Client: The target is ribonuclease VapC from Omnitrophica bacterium: MKCFVDSSAWIALADRTDQYHLQASAFLRQLSASDLLHTSNYVLAETITRLRRTAGHHVAVRWAEDCRKSHLLHIHYGDQEVDDAALQIFKKYADQELSFVDCASMALMERLNIERIFAFDEDFRKSGFLLVP

The starting minibinder is: MEKVDFKILLMIIPDEDFGSFARVWVTRPNGTKLIIDQLTNIDGTPQEATVYADNGEVFSDDDKKELGQAIQDFHNNKISEEELEDRLSEILL

Co-folded model of the target and the binder:
């Protein structure tokens, strides 16, 4: 299985008080060696920033280091083409509460042909992606 | 020297009983596959590793402790990935 991981999932994993912590943890533990996780520098930046506020500097640093050391996780760095595509998605969905980071994730998922997203934000499902768990 | 092939997933996942999680998928040169789970207690001390082998192999308490310590040392930046590979190979081969 390959899936894209949103900041909502990363936060749920790293914060035991998050309402989705148990669901996120269970999903992570079901992964196999053939599963591929994808995320982006946009999601990493958002996640590190939020974790510093909610869980502390040490947790944010450890989380960032763990991501870079995890073989199952592929971190994609966006370029001008991804930014431009994200902006077009952002303009198209004016009536939704999608962040620009969400739109960059959608642009990357389309580029990479990824249909599944590990997230707890229903806006991804409304936009036609397969929300997991 | 023969070495294992492995993939690793690291995650800080605080819970009531532990503070972090590592899973290592190992393939031995003979094709045997292992899953090694390492949990770290909230106080930072390691738990004994849990090992699942596809051939049903049972590991001694000493081997499980050595595996857990190697994975925790890597997780805590005490050793490099190359050193982890060597230590896993020493224990599992």
């Amino acid at each position: 299985m390959k899936c894209f991981v949103d900041s909502s999932a990363w936060i749920a994993l790293a914060d035991r008080t998050d309402q989705y912590h148990l669901q996120a943890s269970a999903f992570l533990r079901q992964l196999s060696a053939s599963d591929l996780l994808h995320t982006s520098n946009y999601v990493l930046a958002e996640t590190i920033t939020r974790l510093r506020r909610t869980a502390g500097h040490h947790v944010a640093v450890r989380w960032a280091e763990d991501c870079r050391k995890s073989h199952l996780l592929h971190i994609h760095y966006g370029d001008q083409e991804v930014d431009d595509a994200a902006l077009q998605i952002f303009k198209k969905y004016a009536d939704q509460e999608l962040s620009f980071v969400d739109c960059a994730s959608m642009a990357l998922m389309e580029r990479l042909n990824i249909e599944r997203i590990f997230a707890f934000d229903e806006d991804f499902r409304k936009s036609g992606f397969l929300l997991v768990p | 020297m023969e070495k294992v092939d492995f993939k690793i997933l690291l995650m800080i996942i605080p819970d009531e009983d532990f503070g972090s999680f590592a899973r290592v998928w190992v393939t031995r040169p003979n094709g045997t596959k292992l899953i090694i789970d390492q949990l770290t207690n909230i106080d930072g001390t390691p738990q004994e590793a849990t090992v699942y082998a596809d051939n049903g192999e049972v590991f001694s308490d000493d081997d499980k402790k050595e595996l857990g310590q190697a994975i925790q040392d890597f997780h805590n930046n005490k050793i490099s990935e190359e050193e982890l590979e060597d230590r896993l190979s020493e224990i599992l081969l």

Consultant: All structures and binding effects here are computed predictions, not experimental measurements.

Client: What's the predicted binding outcome of K7S/L10F?

Consultant: A reduction. Both lie on the binder's first strand. K7 hydrogen-bonds to the target's A33 backbone and rests against H71 and L72; the shorter serine loses that bond and hardly reaches them. F10 keeps leucine's contacts with target D66, K69 and S70, so I suspect the serine.

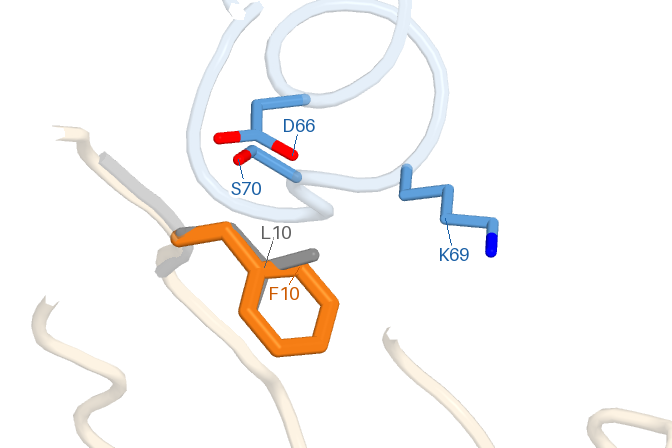
L10F beside target D66, K69 and S70, with the old side chain gray, the new one orange and target residues blue. Here and below, any dashes link polar atoms that lie close in one sampled model; the discussion ignores those that don't recur across predictions.

Client: Give me a call on L9Y/N77W: keep, cut, or indifferent?

Consultant: Cut; predicted binding worsens. On the first strand, Y9 adds target L37 and S70 to leucine's contact with L28. In a binder loop, W77 trades a hydrogen bond to target K69 for one to E65. Binder M11 loses target W10, so the bulk may displace the strand, but neither replacement is isolated.

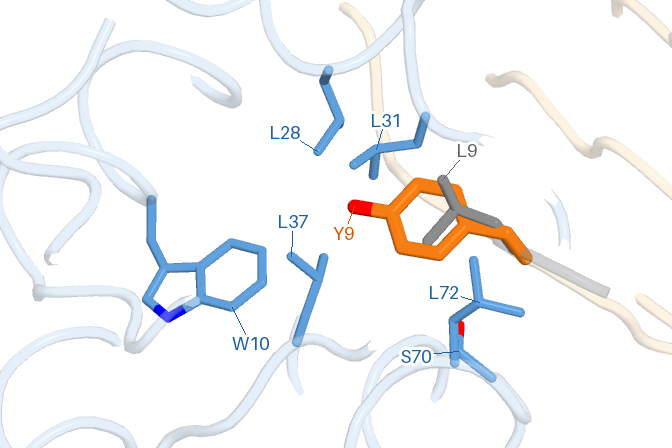
L9Y among target W10, L28, L31, L37, S70 and L72.

Client: Does H75R leave binding intact?

Consultant: Yes, and it improves it in the prediction. On the binder's first helix, histidine hydrogen-bonds to target R62 and D66. Arginine forms a salt bridge with D66, which plausibly outweighs sitting near the positive R62. Binder M11 and I13 also gain contact with target L13. This variant becomes the reference.

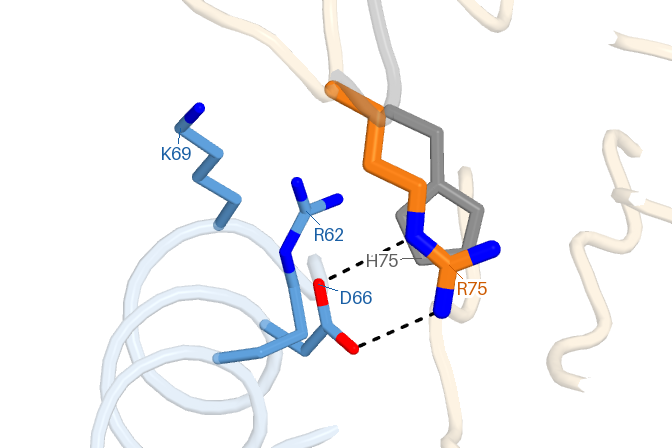
H75R with target R62, D66 and K69.

Client: What does M11G do to binding?

Consultant: It lowers it in the model. Binder M11 nestles against target W10, L13 and L28, whereas glycine only grazes D66. That probably leaves a hydrophobic patch uncovered and makes the strand floppier.

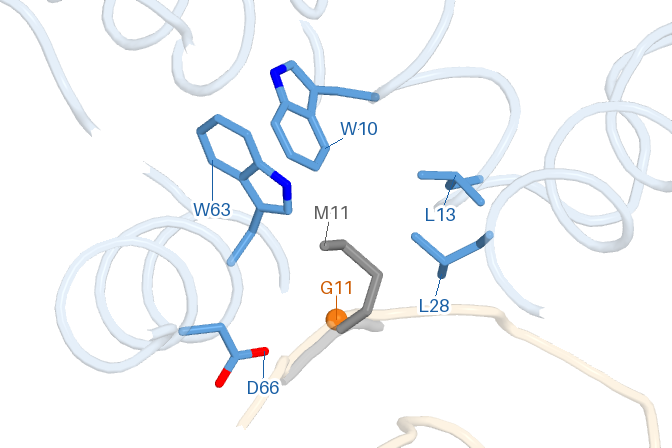
M11G with target W10, L13, L28, W63 and D66.

Client: Keep, cut, or indifferent on E16D?

Consultant: Indifferent; computed binding is flat. In the loop after the first strand, glutamate only brushes target R16, while aspartate forms a salt bridge with it. Water may compete for that pairing and cancel the benefit. The reference retains E16.

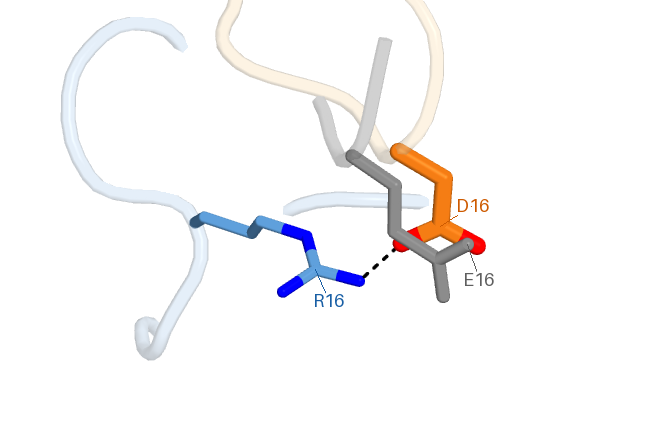
E16D beside target R16.

Client: Does binding survive K7Q/N77Y intact?

Consultant: No, the pair is predicted to impair it. Q7 still touches target H71 and L72 but loses the bond to A33. Y77 lies against target E65 and K69 without asparagine's hydrogen bond. Either loss could matter.

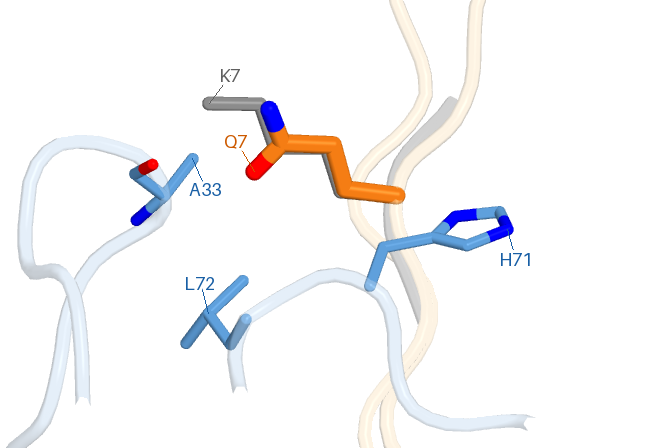
K7Q near target A33, H71 and L72.

Client: What's the outcome of L10F alone?

Consultant: No meaningful shift in predicted binding, so it isn't adopted here. Like leucine, phenylalanine lies against target D66 and K69 and bonds to S70 through its backbone. This points toward K7S as the problem in K7S/L10F, although the reference has changed since.

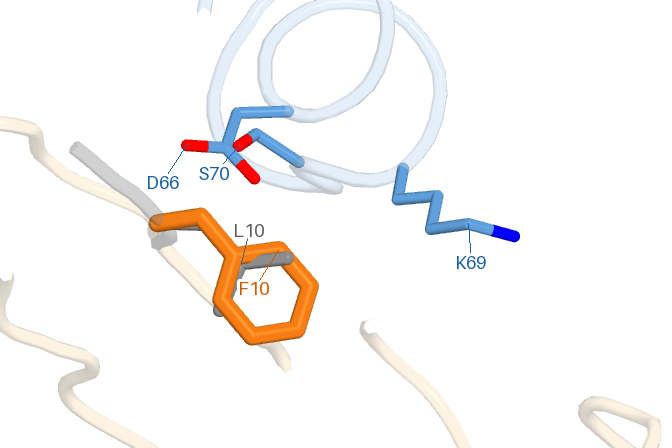
L10F with target D66, K69 and S70.

Client: Your call on F6Q?

Consultant: Cut; modelled binding worsens. Early in the first strand, binder F6 leans on target H71, which glutamine scarcely reaches. A broad aromatic face probably suits the histidine ring better than a flexible amide does.

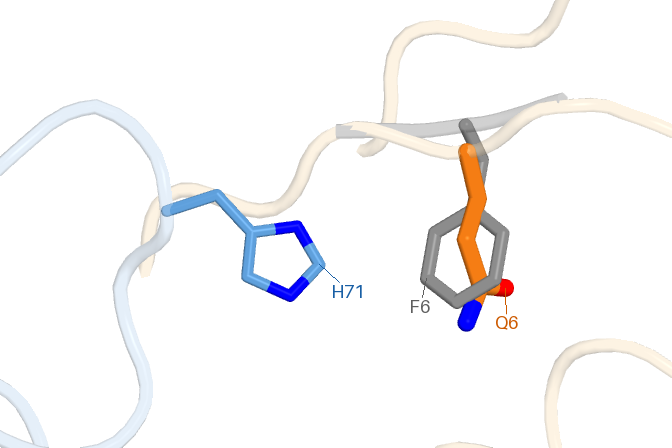
F6Q beside target H71.

Client: Does L9E leave binding intact?

Consultant: No, predicted binding falls sharply. Glutamate gives up leucine's contact with target L28 and hydrogen-bonds to S70, while binder L10 loses its backbone bond to that serine and M11 loses target W10. A charge is probably costly in these hydrophobic surroundings.

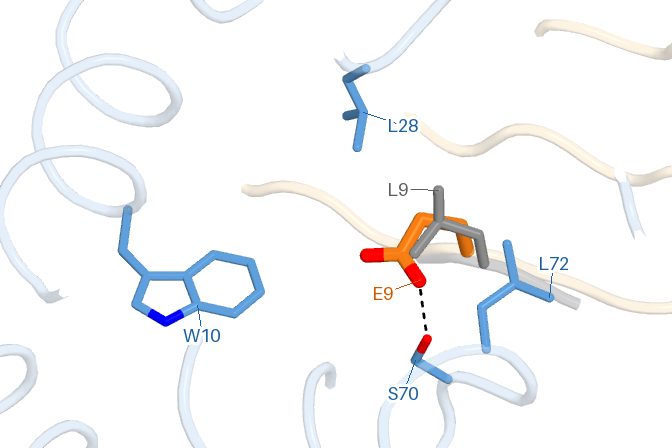
L9E among target W10, L28, S70 and L72.

Client: What's the binding outcome of I8A/L10F?

Consultant: A predicted improvement, and both replacements enter the reference. On the first strand, A8 sheds isoleucine's side-chain contact with target H71 but keeps the backbone hydrogen bonds to it. F10 preserves leucine's contacts, and binder F74 now reaches H71, perhaps because alanine makes room. Since L10F alone is flat, the gain likely needs I8A, by itself or in combination.

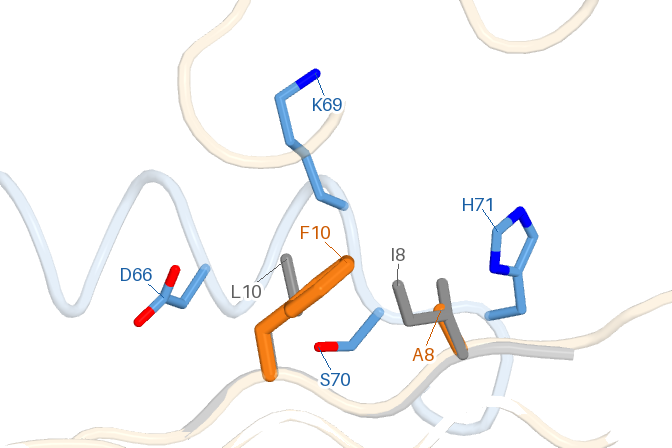
I8A/L10F with target D66, K69, S70 and H71.

Client: Keep, cut, or indifferent on R75F?

Consultant: Cut; computed binding is far worse. The salt bridge to target D66 disappears, and the ring makes only glancing contact with R62, D66 and K69. Binder F74 and E81 also lose contact with target H71. A bulky nonpolar group seems ill suited to this charged patch.

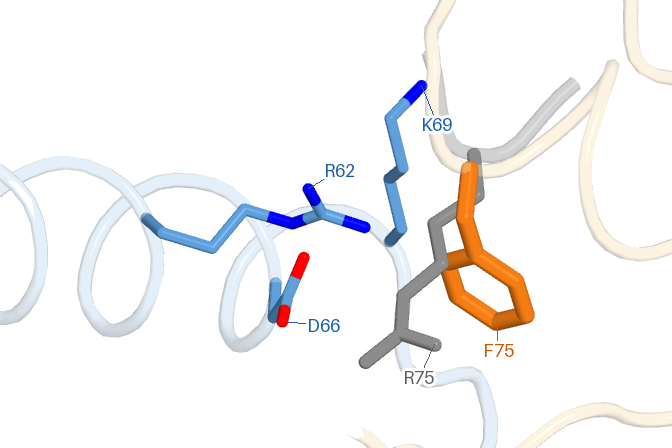
R75F with target R62, D66 and K69.

Client: Does G68A leave binding intact?

Consultant: Yes, essentially untouched in the prediction. Alanine generally suits a helix better than glycine, but at this position in the binder's first helix neither makes lasting contact with the target. G68 stays.

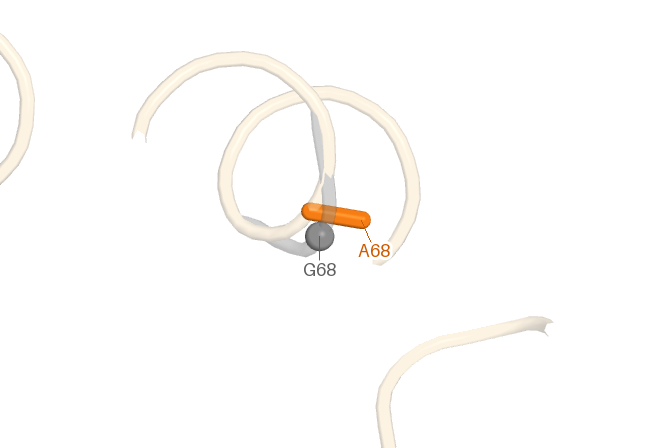
G68A, with no target residue close enough to be drawn.

Client: What comes of R75E?

Consultant: A reduction in predicted binding. The salt bridge gives way to a negative charge near target D66, which presumably repels it, and binder F74 loses target H71. The drop is smaller than with phenylalanine, so charge cannot be the whole explanation here.

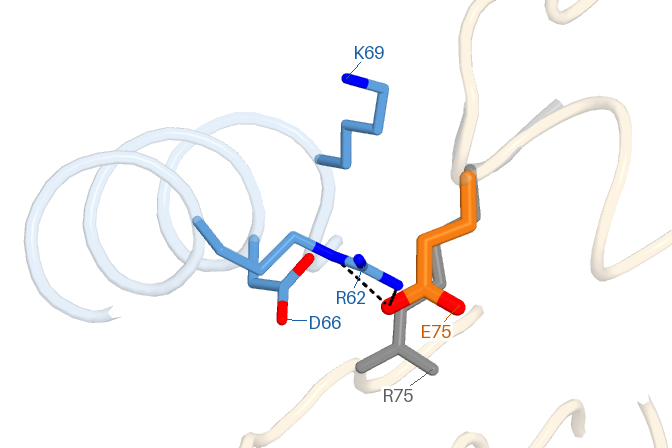
R75E with target R62, D66 and K69.

Client: Give me a call on F10K/R75H.

Consultant: Cut; modelled binding drops steeply. K10 keeps target D66 and S70 but loses K69, whose charge may repel it. H75 only skims D66, without the salt bridge. Binder I12 loses target W63, and F74 loses K69 and H71. Undoing H75R probably contributes, but the shares can't be separated.

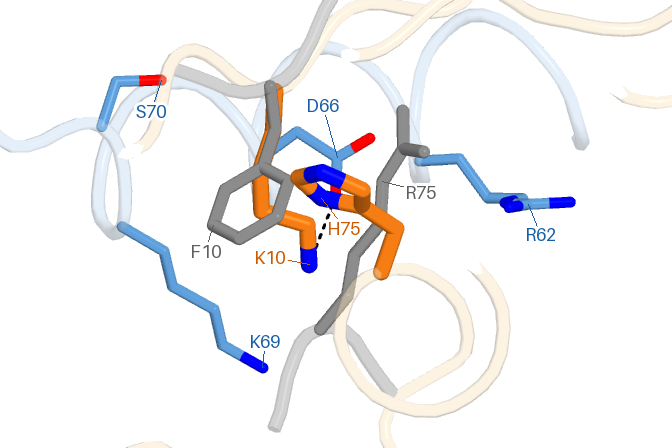
F10K/R75H with target R62, D66, K69 and S70.

Client: Is binding intact with R75V?

Consultant: No, it weakens in the prediction. Valine bonds to target K69 through its backbone but cannot form a salt bridge with D66, and binder F74 and E81 again lose contact with target H71. Arginine's reach and charge together seem to be what this position needs.

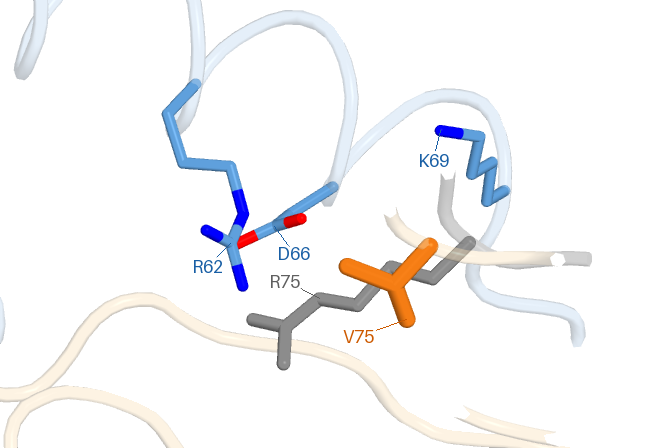
R75V with target R62, D66 and K69.

Client: What's the binding outcome of L9K?

Consultant: A large predicted reduction. Lysine still touches target L28 and adds L72, but binder K7, F10 and P14 lose their hydrogen bonds to target A33, S70 and H21, respectively. With glutamate also faring badly, I infer that either charge here unsettles the strand.

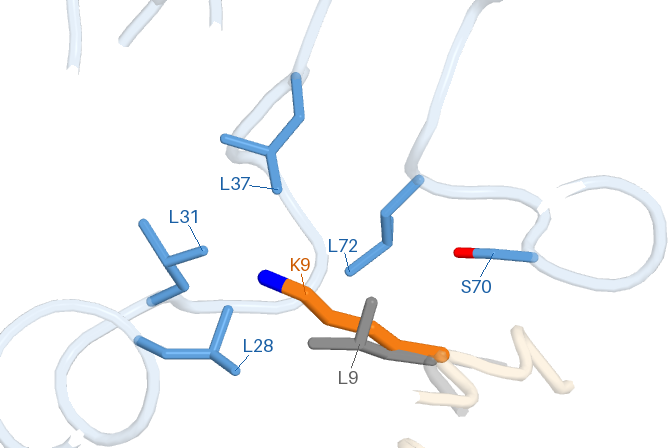
L9K among target L28, L31, L37, S70 and L72.

Client: Keep, cut, or indifferent on N77D?

Consultant: Indifferent; predicted binding is level, and N77 stays. The hydrogen bond to target K69 becomes a salt bridge, but aspartate also sits near the target's negative E65. Attraction and repulsion may cancel.

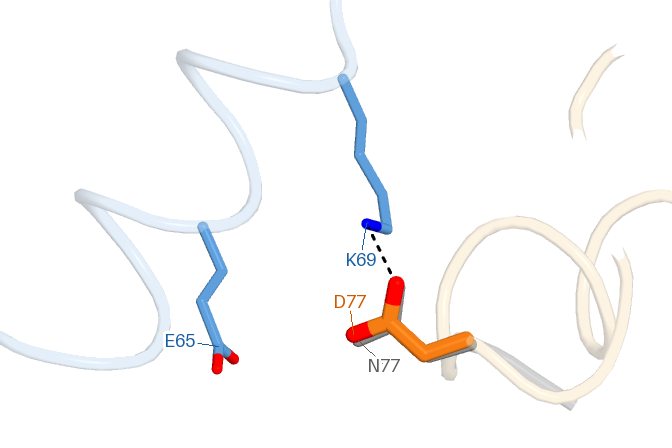
N77D with target E65 and K69.

Client: Does A8Q/M11W leave binding intact?

Consultant: No, computed binding is much poorer. Q8 adds hydrogen bonds around target K69, H71 and L72, but binder F74 loses H71. W11 keeps target L28 and reaches R29 while giving up W10 and L13. Tryptophan may not fit methionine's niche, or glutamine may crowd H71; the pair doesn't tell us which.

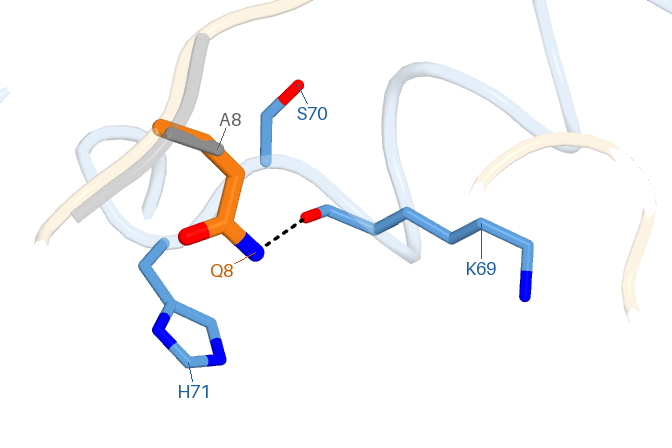
A8Q beside target K69, S70 and H71.

Client: What's the outcome of F10H?

Consultant: A reduction in predicted binding. Histidine keeps the same contacts with target D66, K69 and S70, so these don't explain it. Leucine and phenylalanine perform alike, which suggests a preference for a nonpolar side chain.

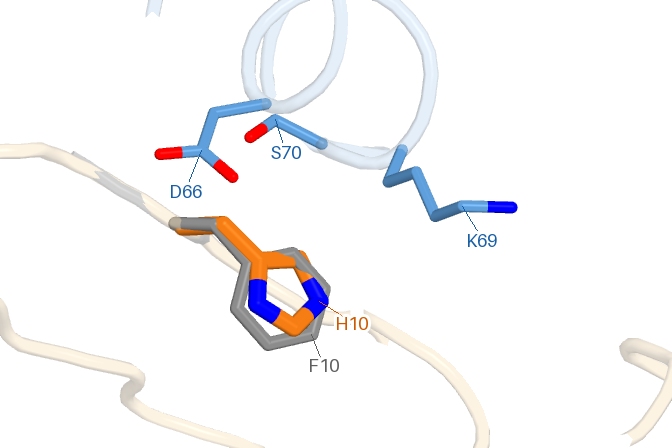
F10H with target D66, K69 and S70.

Client: Which design comes out best overall?

Consultant: The one carrying I8A/L10F/H75R, with a confidently modelled interface and far better predicted binding than the start: MEKVDFKALFMIIPDEDFGSFARVWVTRPNGTKLIIDQLTNIDGTPQEATVYADNGEVFSDDDKKELGQAIQDFRNNKISEEELEDRLSEILL

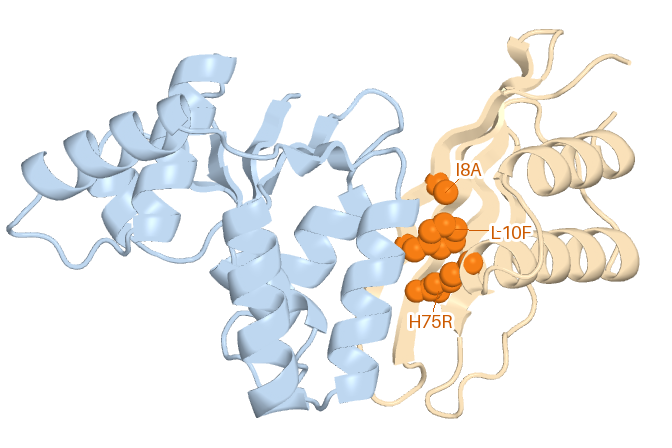
The final complex, with the target pale blue, the binder pale orange and side chains that differ from the start as orange spheres.

Client: What does this target want from a binder?

Consultant: The predictions favor a strand that hydrogen-bonds through its backbone to target S70 and H71 and presents hydrophobic side chains, with binder L9 against target L28 and M11 against W10, L13 and L28. They favor an aromatic at binder position 6 for target H71 and a nonpolar residue at 10. Alanine at 8 does well alongside F10, and lysine at 7 appears worth keeping for its bond to target A33. On the helix, arginine at 75, paired with target D66, is the best of the residues tried.

Extra salt bridges from binder positions 16 and 77 bring no predicted gain. The predictions argue against either charge at 9, glycine at 11, and nonpolar or acidic residues at 75. Bulkier side chains at 8, 9, 11 and 77 also call for caution, though that evidence comes only from paired replacements.